User: What is the target, and where does the binder sit?

Reply: It is the divalent-cation tolerance protein CutA from Ruficoccus. The site spans a helix with charged and hydrophobic side chains, neighbouring strands, and the loop after another helix.

User: These are the starting sequences.

Target: MKQLMIGWTTVSNDIDARRLAEGLTRNKMAACVQVEGPIMSHYHWQGKDEVQPEFRLTVKFPPERGNDITEYLRRNHPYQVFQWVAMPLPVVAPEYLRWAGEVTGS

Binder, a 72-residue minibinder: RKLEEIERRAVKNALRAYKMGFSEELILKTFRGYAKHYLRERAGSKKENVPFDEEEVQKLVDLYYEKYKKKR

In silico complex, binder last:
């Protein structure tokens, strides 16, 4: 495997965060999912400045699984409109990259 | 059993938020996330497209808040 991606999504509670994290790893779409929170999400929405508590998932995954993850989140994310943003990692420890490929069948 | 687990997680994360300096308003918003999770699960949905009974949401929020206050 030559490349690893990192992506982020958020939910309103850690039970949904754990459910999504477990689904992403058990189905071998992600090598690793970290859950952190609570965090404060600041955004402007419908004419208001909002602050909402959330839990963030940080997802490390092979690029080949990106569409699978997007579809998984579309079906299983509690929000109708959810954050999902990702980018390639320019620096990855070689042993970690090898491991990530192994656990995702990539 | 599922209700008790959700309550425990809600209170645990509210106590963490308190220690991190979240306002009481934000902590109450945290409880809404857990209340909505419970109601969504009871309705058999993974999505928040199921209408919520706001009276039930508030009852759960009040329950979580009372337990949080006792532990705070």
């Amino acid at each position: 495997m030559k490349q690893l991606m990192i992506g982020w999504t958020t939910v309103s509670n850690d039970i949904d965060a754990r459910r999504l994290a477990e689904g992403l790893t058990r189905n071998k779409m992600a090598a690793c999912v970290q859950v952190e929170g609570p965090i404060m999400s600041h955004y402007h929405w419908q004419g208001k400045d909002e602050v909402q508590p959330e839990f963030r998932l940080t997802v490390k995954f092979p690029p080949e699984r990106g569409n699978d993850i997007t579809e998984y989140l579309r079906r299983n994310h509690p929000y109708q409109v959810f954050q999902w943003v990702a980018m390639p990692l320019p620096v990855v420890a070689p042993e970690y990259l090898r491991w990530a490929g192994e656990v995702t069948g990539s | 059993r599922k209700l008790e687990e959700i309550e425990r997680r809600a209170v645990k994360n509210a106590l963490r938020a308190y220690k991190m300096g979240f306002s009481e308003e934000l902590i109450l918003k945290t409880f809404r996330g857990y209340a909505k999770h419970y109601l969504r699960e009871r309705a058999g949905s993974k999505k928040e497209n199921v209408p919520f009974d706001e009276e039930e949401v508030q009852k759960l929020v009040d329950l979580y808040y009372e337990k949080y206050k006792k532990k705070r």

How are changes to the binder judged?

Reply: Each design is compared with the incumbent, the best so far. All structures are modelled, and effects on binding are computed from them rather than measured.

User: What does Glu5Tyr do in the binder's first helix?

Reply: Predicted binding is stronger, so this design becomes the incumbent. Glutamate has no steady contact, whereas tyrosine rests against the target's Ile15 and hydrogen-bonds to its Arg18. A ring with a polar tip seems suited to this mixed surface.

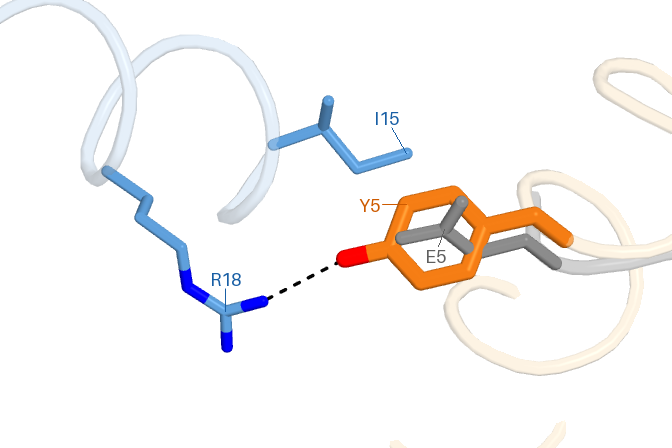
Glu5Tyr beside target Ile15 and Arg18, with the old side chain gray, the new one orange and the target's residues blue. These views use one predicted model apiece and draw its polar contacts as dashes; only those that persist from model to model count as bonds in the text.

User: And Gly33Tyr with Tyr34Arg, in the second helix?

Reply: The pair weakens predicted binding. Tyr33 adds contacts with target Ser12, Gln52 and Pro53. Arg34 forms a salt bridge with target Asp14 but gives up tyrosine's hydrogen bonds there and its packing on target Asn13. Either change could be responsible.

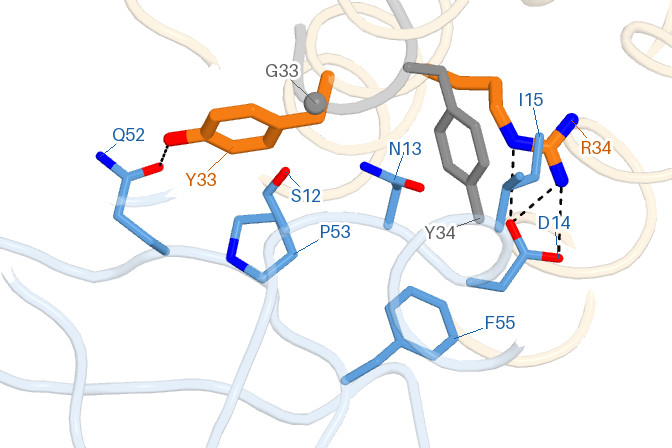
Gly33Tyr and Tyr34Arg with target Ser12, Asn13, Asp14, Ile15, Gln52 and Pro53.

User: What about Arg9Tyr, in the first helix?

Reply: Binding is predicted to be weaker. Tyrosine replaces a like-charge encounter with target Arg18 with a hydrogen bond, but forfeits the salt bridge to target Asp14, which may matter more. The binder's Asn13 also loses its hydrogen bond to that aspartate.

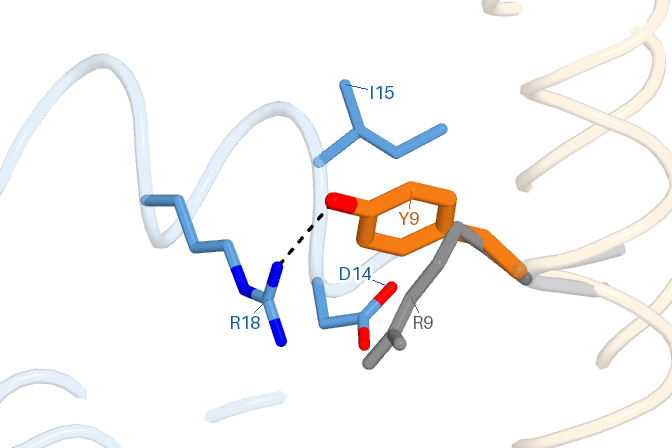
Arg9Tyr beside target Asp14, Ile15 and Arg18.

User: How does Glu48Lys fare, in the loop after the second helix?

Reply: It comes out weaker in predicted binding. Glu48 lies against target Pro78 and Tyr79, with a backbone-to-backbone hydrogen bond to the proline. Lysine instead bonds to the backbone of target Arg74 and Tyr79, and binder Lys46 lets go of target Asn76, suggesting a less favorable loop position.

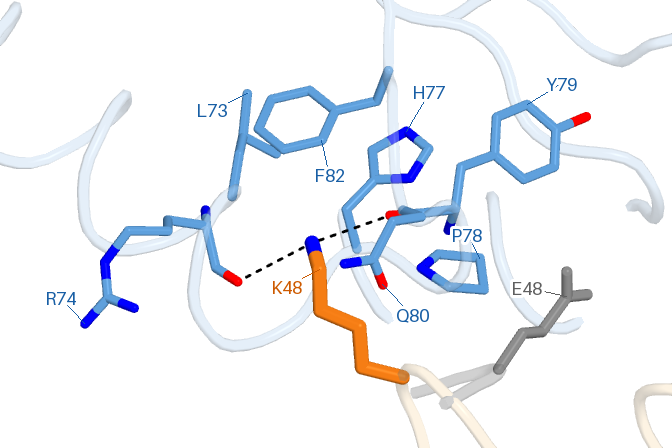
Glu48Lys near target Arg74, Pro78 and Tyr79, with the old binder overlaid on the new pose.

User: And Arg16Trp, in the first helix?

Reply: Predicted binding weakens. Arginine hydrogen-bonds to the backbone of target Gly37, while tryptophan only grazes Gly37 and Pro38. Binder Met20 also loses contact with that proline, so the ring may fit poorly here.

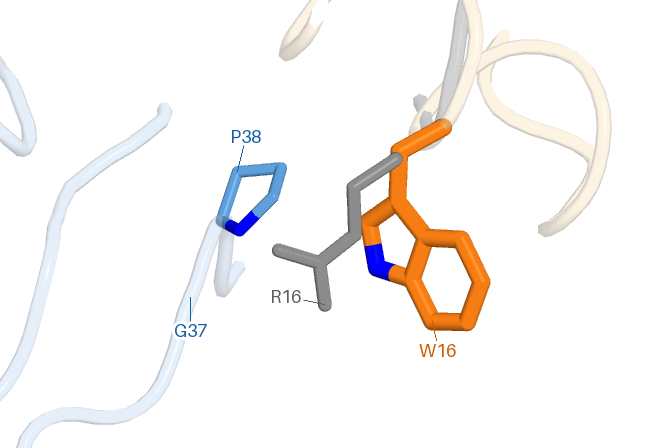
Arg16Trp beside target Gly37 and Pro38.

User: What happens with Ile6Met, in the same helix?

Reply: Predicted binding is far weaker. Both side chains sit against target Ile15, so the contacts don't explain the drop. Isoleucine's stiffer, branched shape may fit better.

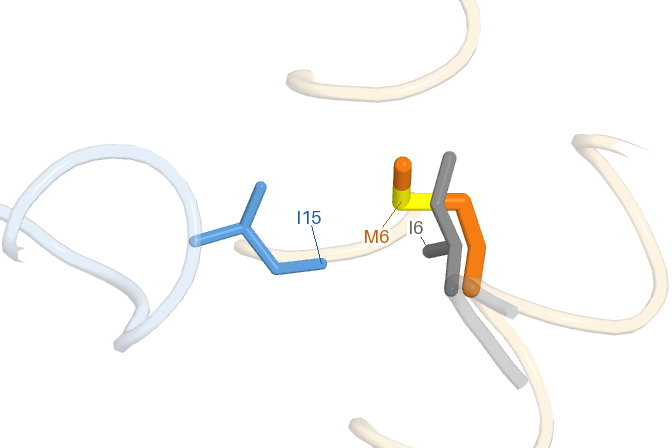
Ile6Met beside target Ile15.

User: What of Leu26Met in the second helix, with Glu48Asp in the loop?

Reply: Together they strengthen predicted binding, and both enter the incumbent. Methionine keeps leucine's contacts with target Met40 and Val51 and extends to Gln52 and Pro53. Aspartate retains the backbone bond and packing at target Pro78, though not the Tyr79 contact. Methionine's reach may help, but neither change is tested alone.

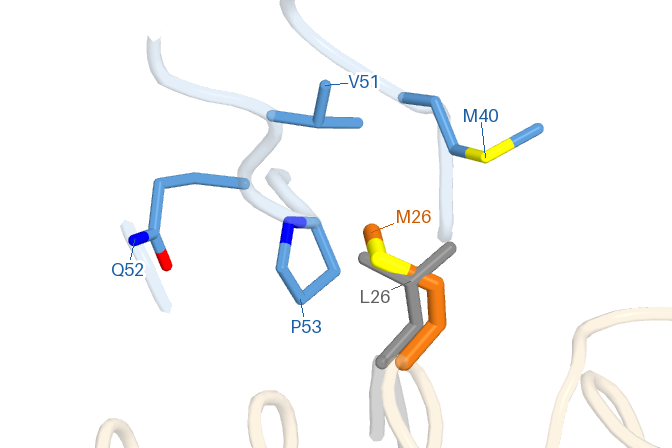
Leu26Met with target Met40, Val51, Gln52 and Pro53.

User: And Ile6Leu with Phe22Met, the latter in the loop between the first two helices?

Reply: This design is predicted to bind more weakly. Leu6 still meets target Ile15, and Met22 still covers target Pro38, Ile39 and Met40. Elsewhere, binder Arg16 and Gly33 lose hydrogen bonds to the target. Shape may matter, though the loss can't be assigned to either change.

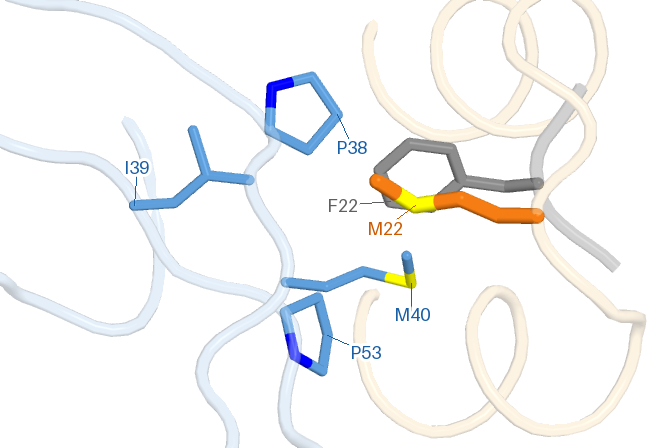
Phe22Met with target Pro38, Ile39, Met40 and Pro53.

User: How about Phe22Trp?

Reply: Stronger binding is predicted, making this the incumbent. Tryptophan keeps phenylalanine's contacts and also reaches target Pro53, which binder Met26 stops touching. The larger ring probably covers this hydrophobic patch more fully.

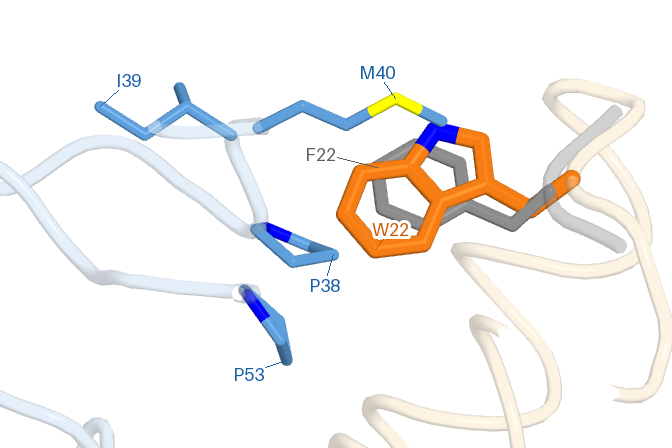
Phe22Trp with target Pro38, Ile39, Met40 and Pro53.

User: What do Ile6Phe and Tyr34Ile do together?

Reply: They weaken predicted binding. Phe6 stays against target Ile15. Ile34 touches target Asn13 and Ile15 but, lacking a hydroxyl, cannot reproduce tyrosine's hydrogen bonds to target Asp14. That is a plausible cost, although position 6 may contribute.

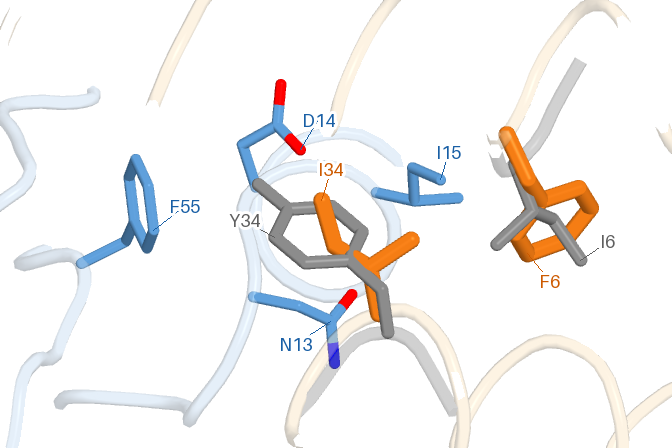
Ile6Phe and Tyr34Ile with target Asn13, Asp14 and Ile15.

User: And Tyr5Leu with the loop change Lys47Leu?

Reply: The prediction is weaker binding. Leu5 has no steady hold on target Ile15 or Arg18. Lys47 hydrogen-bonds to the backbone of target Arg74, His77 and Tyr79, whereas leucine merely leans on Pro78. Both changes remove polar contacts, so both may cost something.

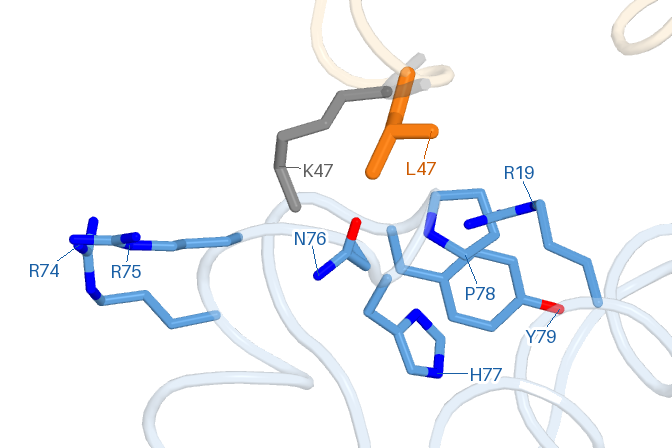
Lys47Leu near target Arg74, His77, Pro78 and Tyr79.

User: What about Asn49Asp, further along that loop?

Reply: Predicted binding is essentially unchanged, and the incumbent stays. Either residue only brushes target Gln80, so the added charge probably has little to act on.

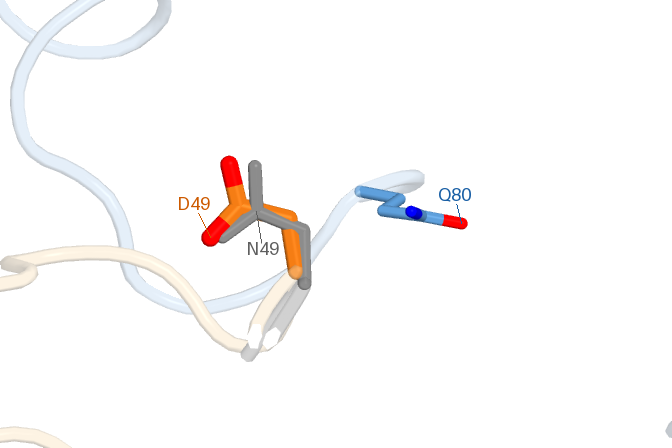
Asn49Asp near target Gln80.

User: How do Thr30Val and Tyr34Lys fare, in the second helix?

Reply: Binding is predicted to be far weaker. Valine, like threonine, touches target Pro53. Lysine makes a salt bridge with target Asp14 but loses the ring's packing on target Asn13 and Ile15. Charge seems a poor substitute for tyrosine, though valine's share is unknown.

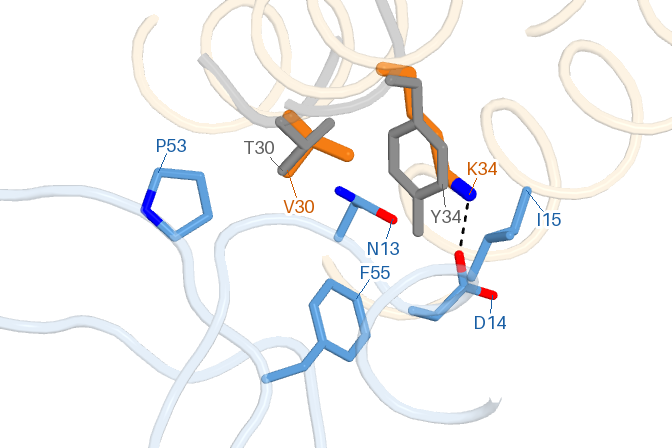
Thr30Val and Tyr34Lys with target Asn13, Asp14, Ile15 and Pro53.

User: And Ile6Ser with Asp48Gln?

Reply: These give weaker predicted binding. Small, polar serine scarcely reaches target Ile15. Glutamine loses the backbone bond and packing at target Pro78 and only skims Gln80. The binder appears to loosen in both regions.

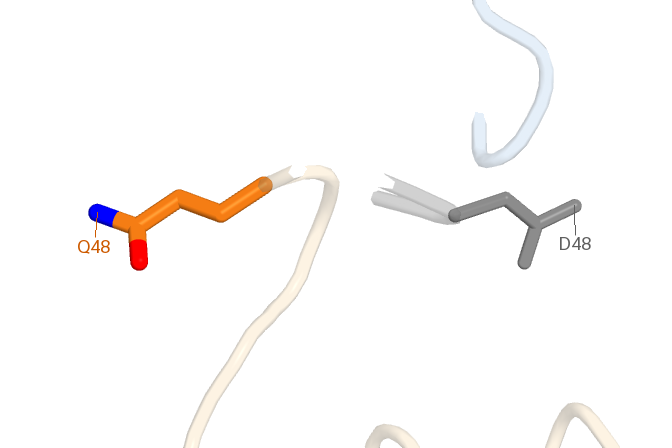
Asp48Gln, with the old binder overlaid on the new pose and no target residue near enough to draw.

User: What does Arg9Trp do?

Reply: Predicted binding is weaker. Tryptophan lies across target Asp14, Ile15 and Arg18, but the salt bridge disappears, as does the hydrogen bond from binder Asn13 to Asp14. As with tyrosine, extra packing apparently fails to compensate.

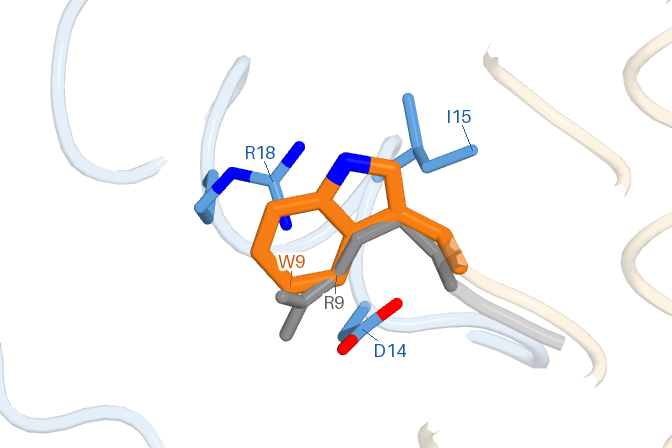
Arg9Trp beside target Asp14, Ile15 and Arg18.

User: And Arg9Phe with Lys29Arg, in the second helix?

Reply: The outcome is weaker predicted binding. Arg29 preserves lysine's hydrogen bond to the target's Val51 backbone and its contact with Pro53. Phe9 packs like tryptophan and likewise lacks the salt bridge to target Asp14, making it the likelier cause.

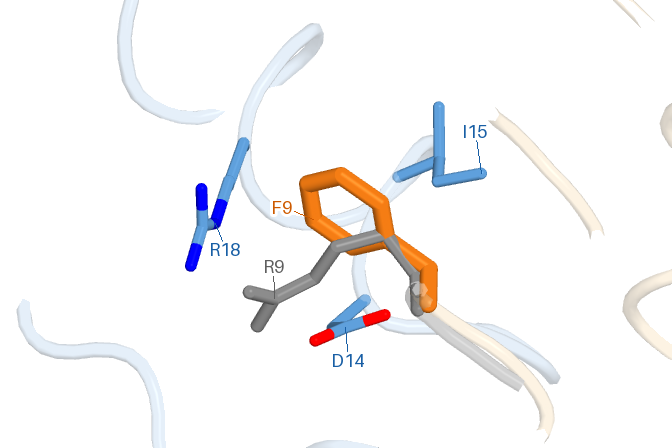
Arg9Phe beside target Asp14, Ile15 and Arg18.

User: What happens with Lys47Gly?

Reply: It is expected to bind more weakly. Glycine hardly contacts target His77 and Pro78, and lysine's hydrogen bonds to the target backbone are gone. The lysine's amine probably anchors the loop on carbonyls exposed at the target helix's end.

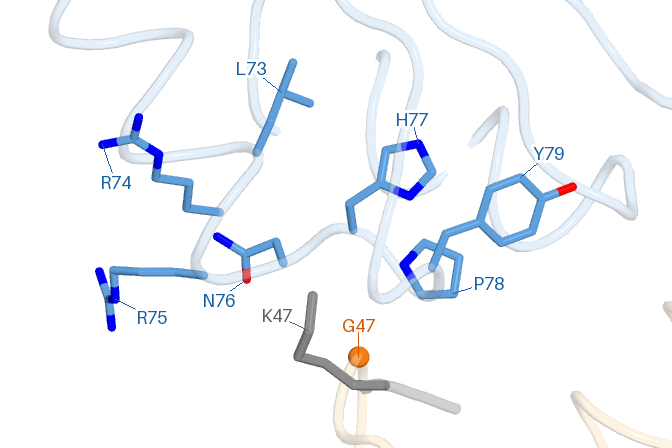
Lys47Gly near target Arg74, His77, Pro78 and Tyr79.

User: How about Gly33Asn, with Glu55Lys in the third helix?

Reply: Predicted binding strengthens, and the incumbent takes both. Glycine's backbone bond to target Asn13 gives way to asparagine's hydrogen bonds with the backbone of target Ser12 and Pro53, plus packing on Ser12. Position 55 has no steady contact either way, so the bridging amide is the likelier contributor, though it isn't tested alone.

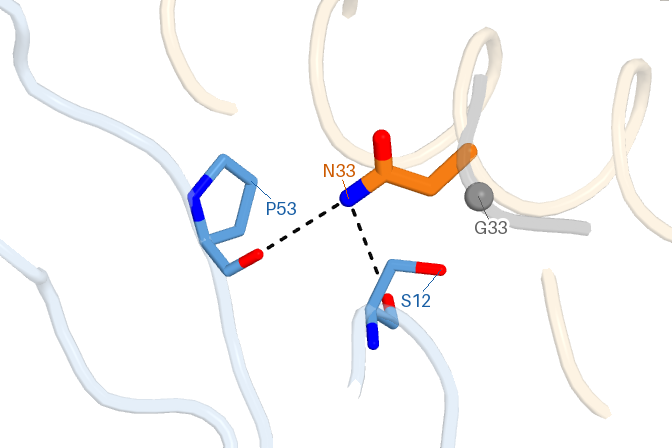
Gly33Asn with target Ser12 and Pro53.

User: And Lys46Gln, in the loop?

Reply: Predicted binding stays about the same, so the change is not kept. A hydrogen bond to target Asn76 is traded for a hydrogen bond and packing with target Arg19, apparently an even exchange.

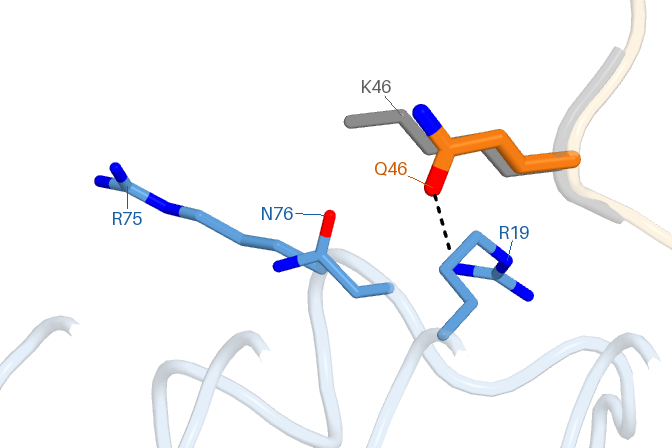
Lys46Gln near target Arg19 and Asn76.

User: Which design is best overall?

Reply: The one carrying Glu5Tyr, Phe22Trp, Leu26Met, Gly33Asn, Glu48Asp and Glu55Lys. Its predicted binding is far stronger than the starting design's, and its interface is modelled with confidence.

Final binder: RKLEYIERRAVKNALRAYKMGWSEEMILKTFRNYAKHYLRERAGSKKDNVPFDEKEVQKLVDLYYEKYKKKR

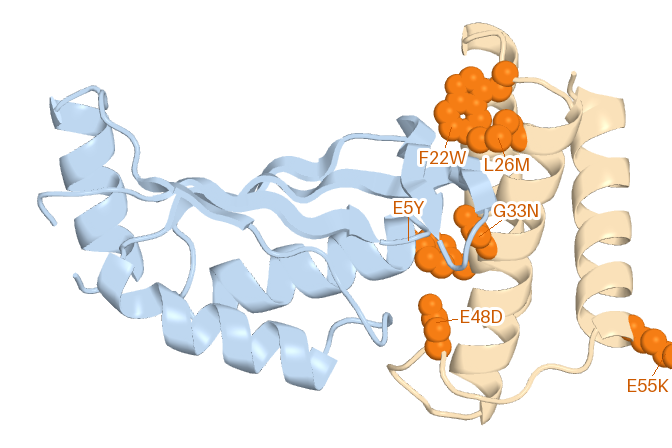
The final complex, with the target pale blue, the binder pale orange and side chains that differ from the start as orange spheres.

User: What does this target want from a binder?

Reply: Around target Asp14, Ile15 and Arg18, the predictions favor packing combined with polar partners: binder Tyr5, Ile6, Arg9 and Tyr34. Over the hydrophobic patch from target Pro38 and Met40 to Pro53, they favor a large ring, Trp22, with Met26 alongside. Exposed target backbone suits hydrogen-bond donors such as binder Arg16, Lys29, Asn33 and Lys47, while Asp48 keeps the binder's loop against target Pro78. The support for Met26, Asn33, Asp48 and Tyr34 comes only from paired changes.

The predictions disfavor aromatic rings at binder position 9, tryptophan at 16, glycine at 47, lysine at 48 and especially methionine at 6. Every design replacing Ile6 or Tyr34 is predicted to bind more weakly, even when a new salt bridge forms. Binder positions 46 and 49 appear to tolerate the polar swaps tried.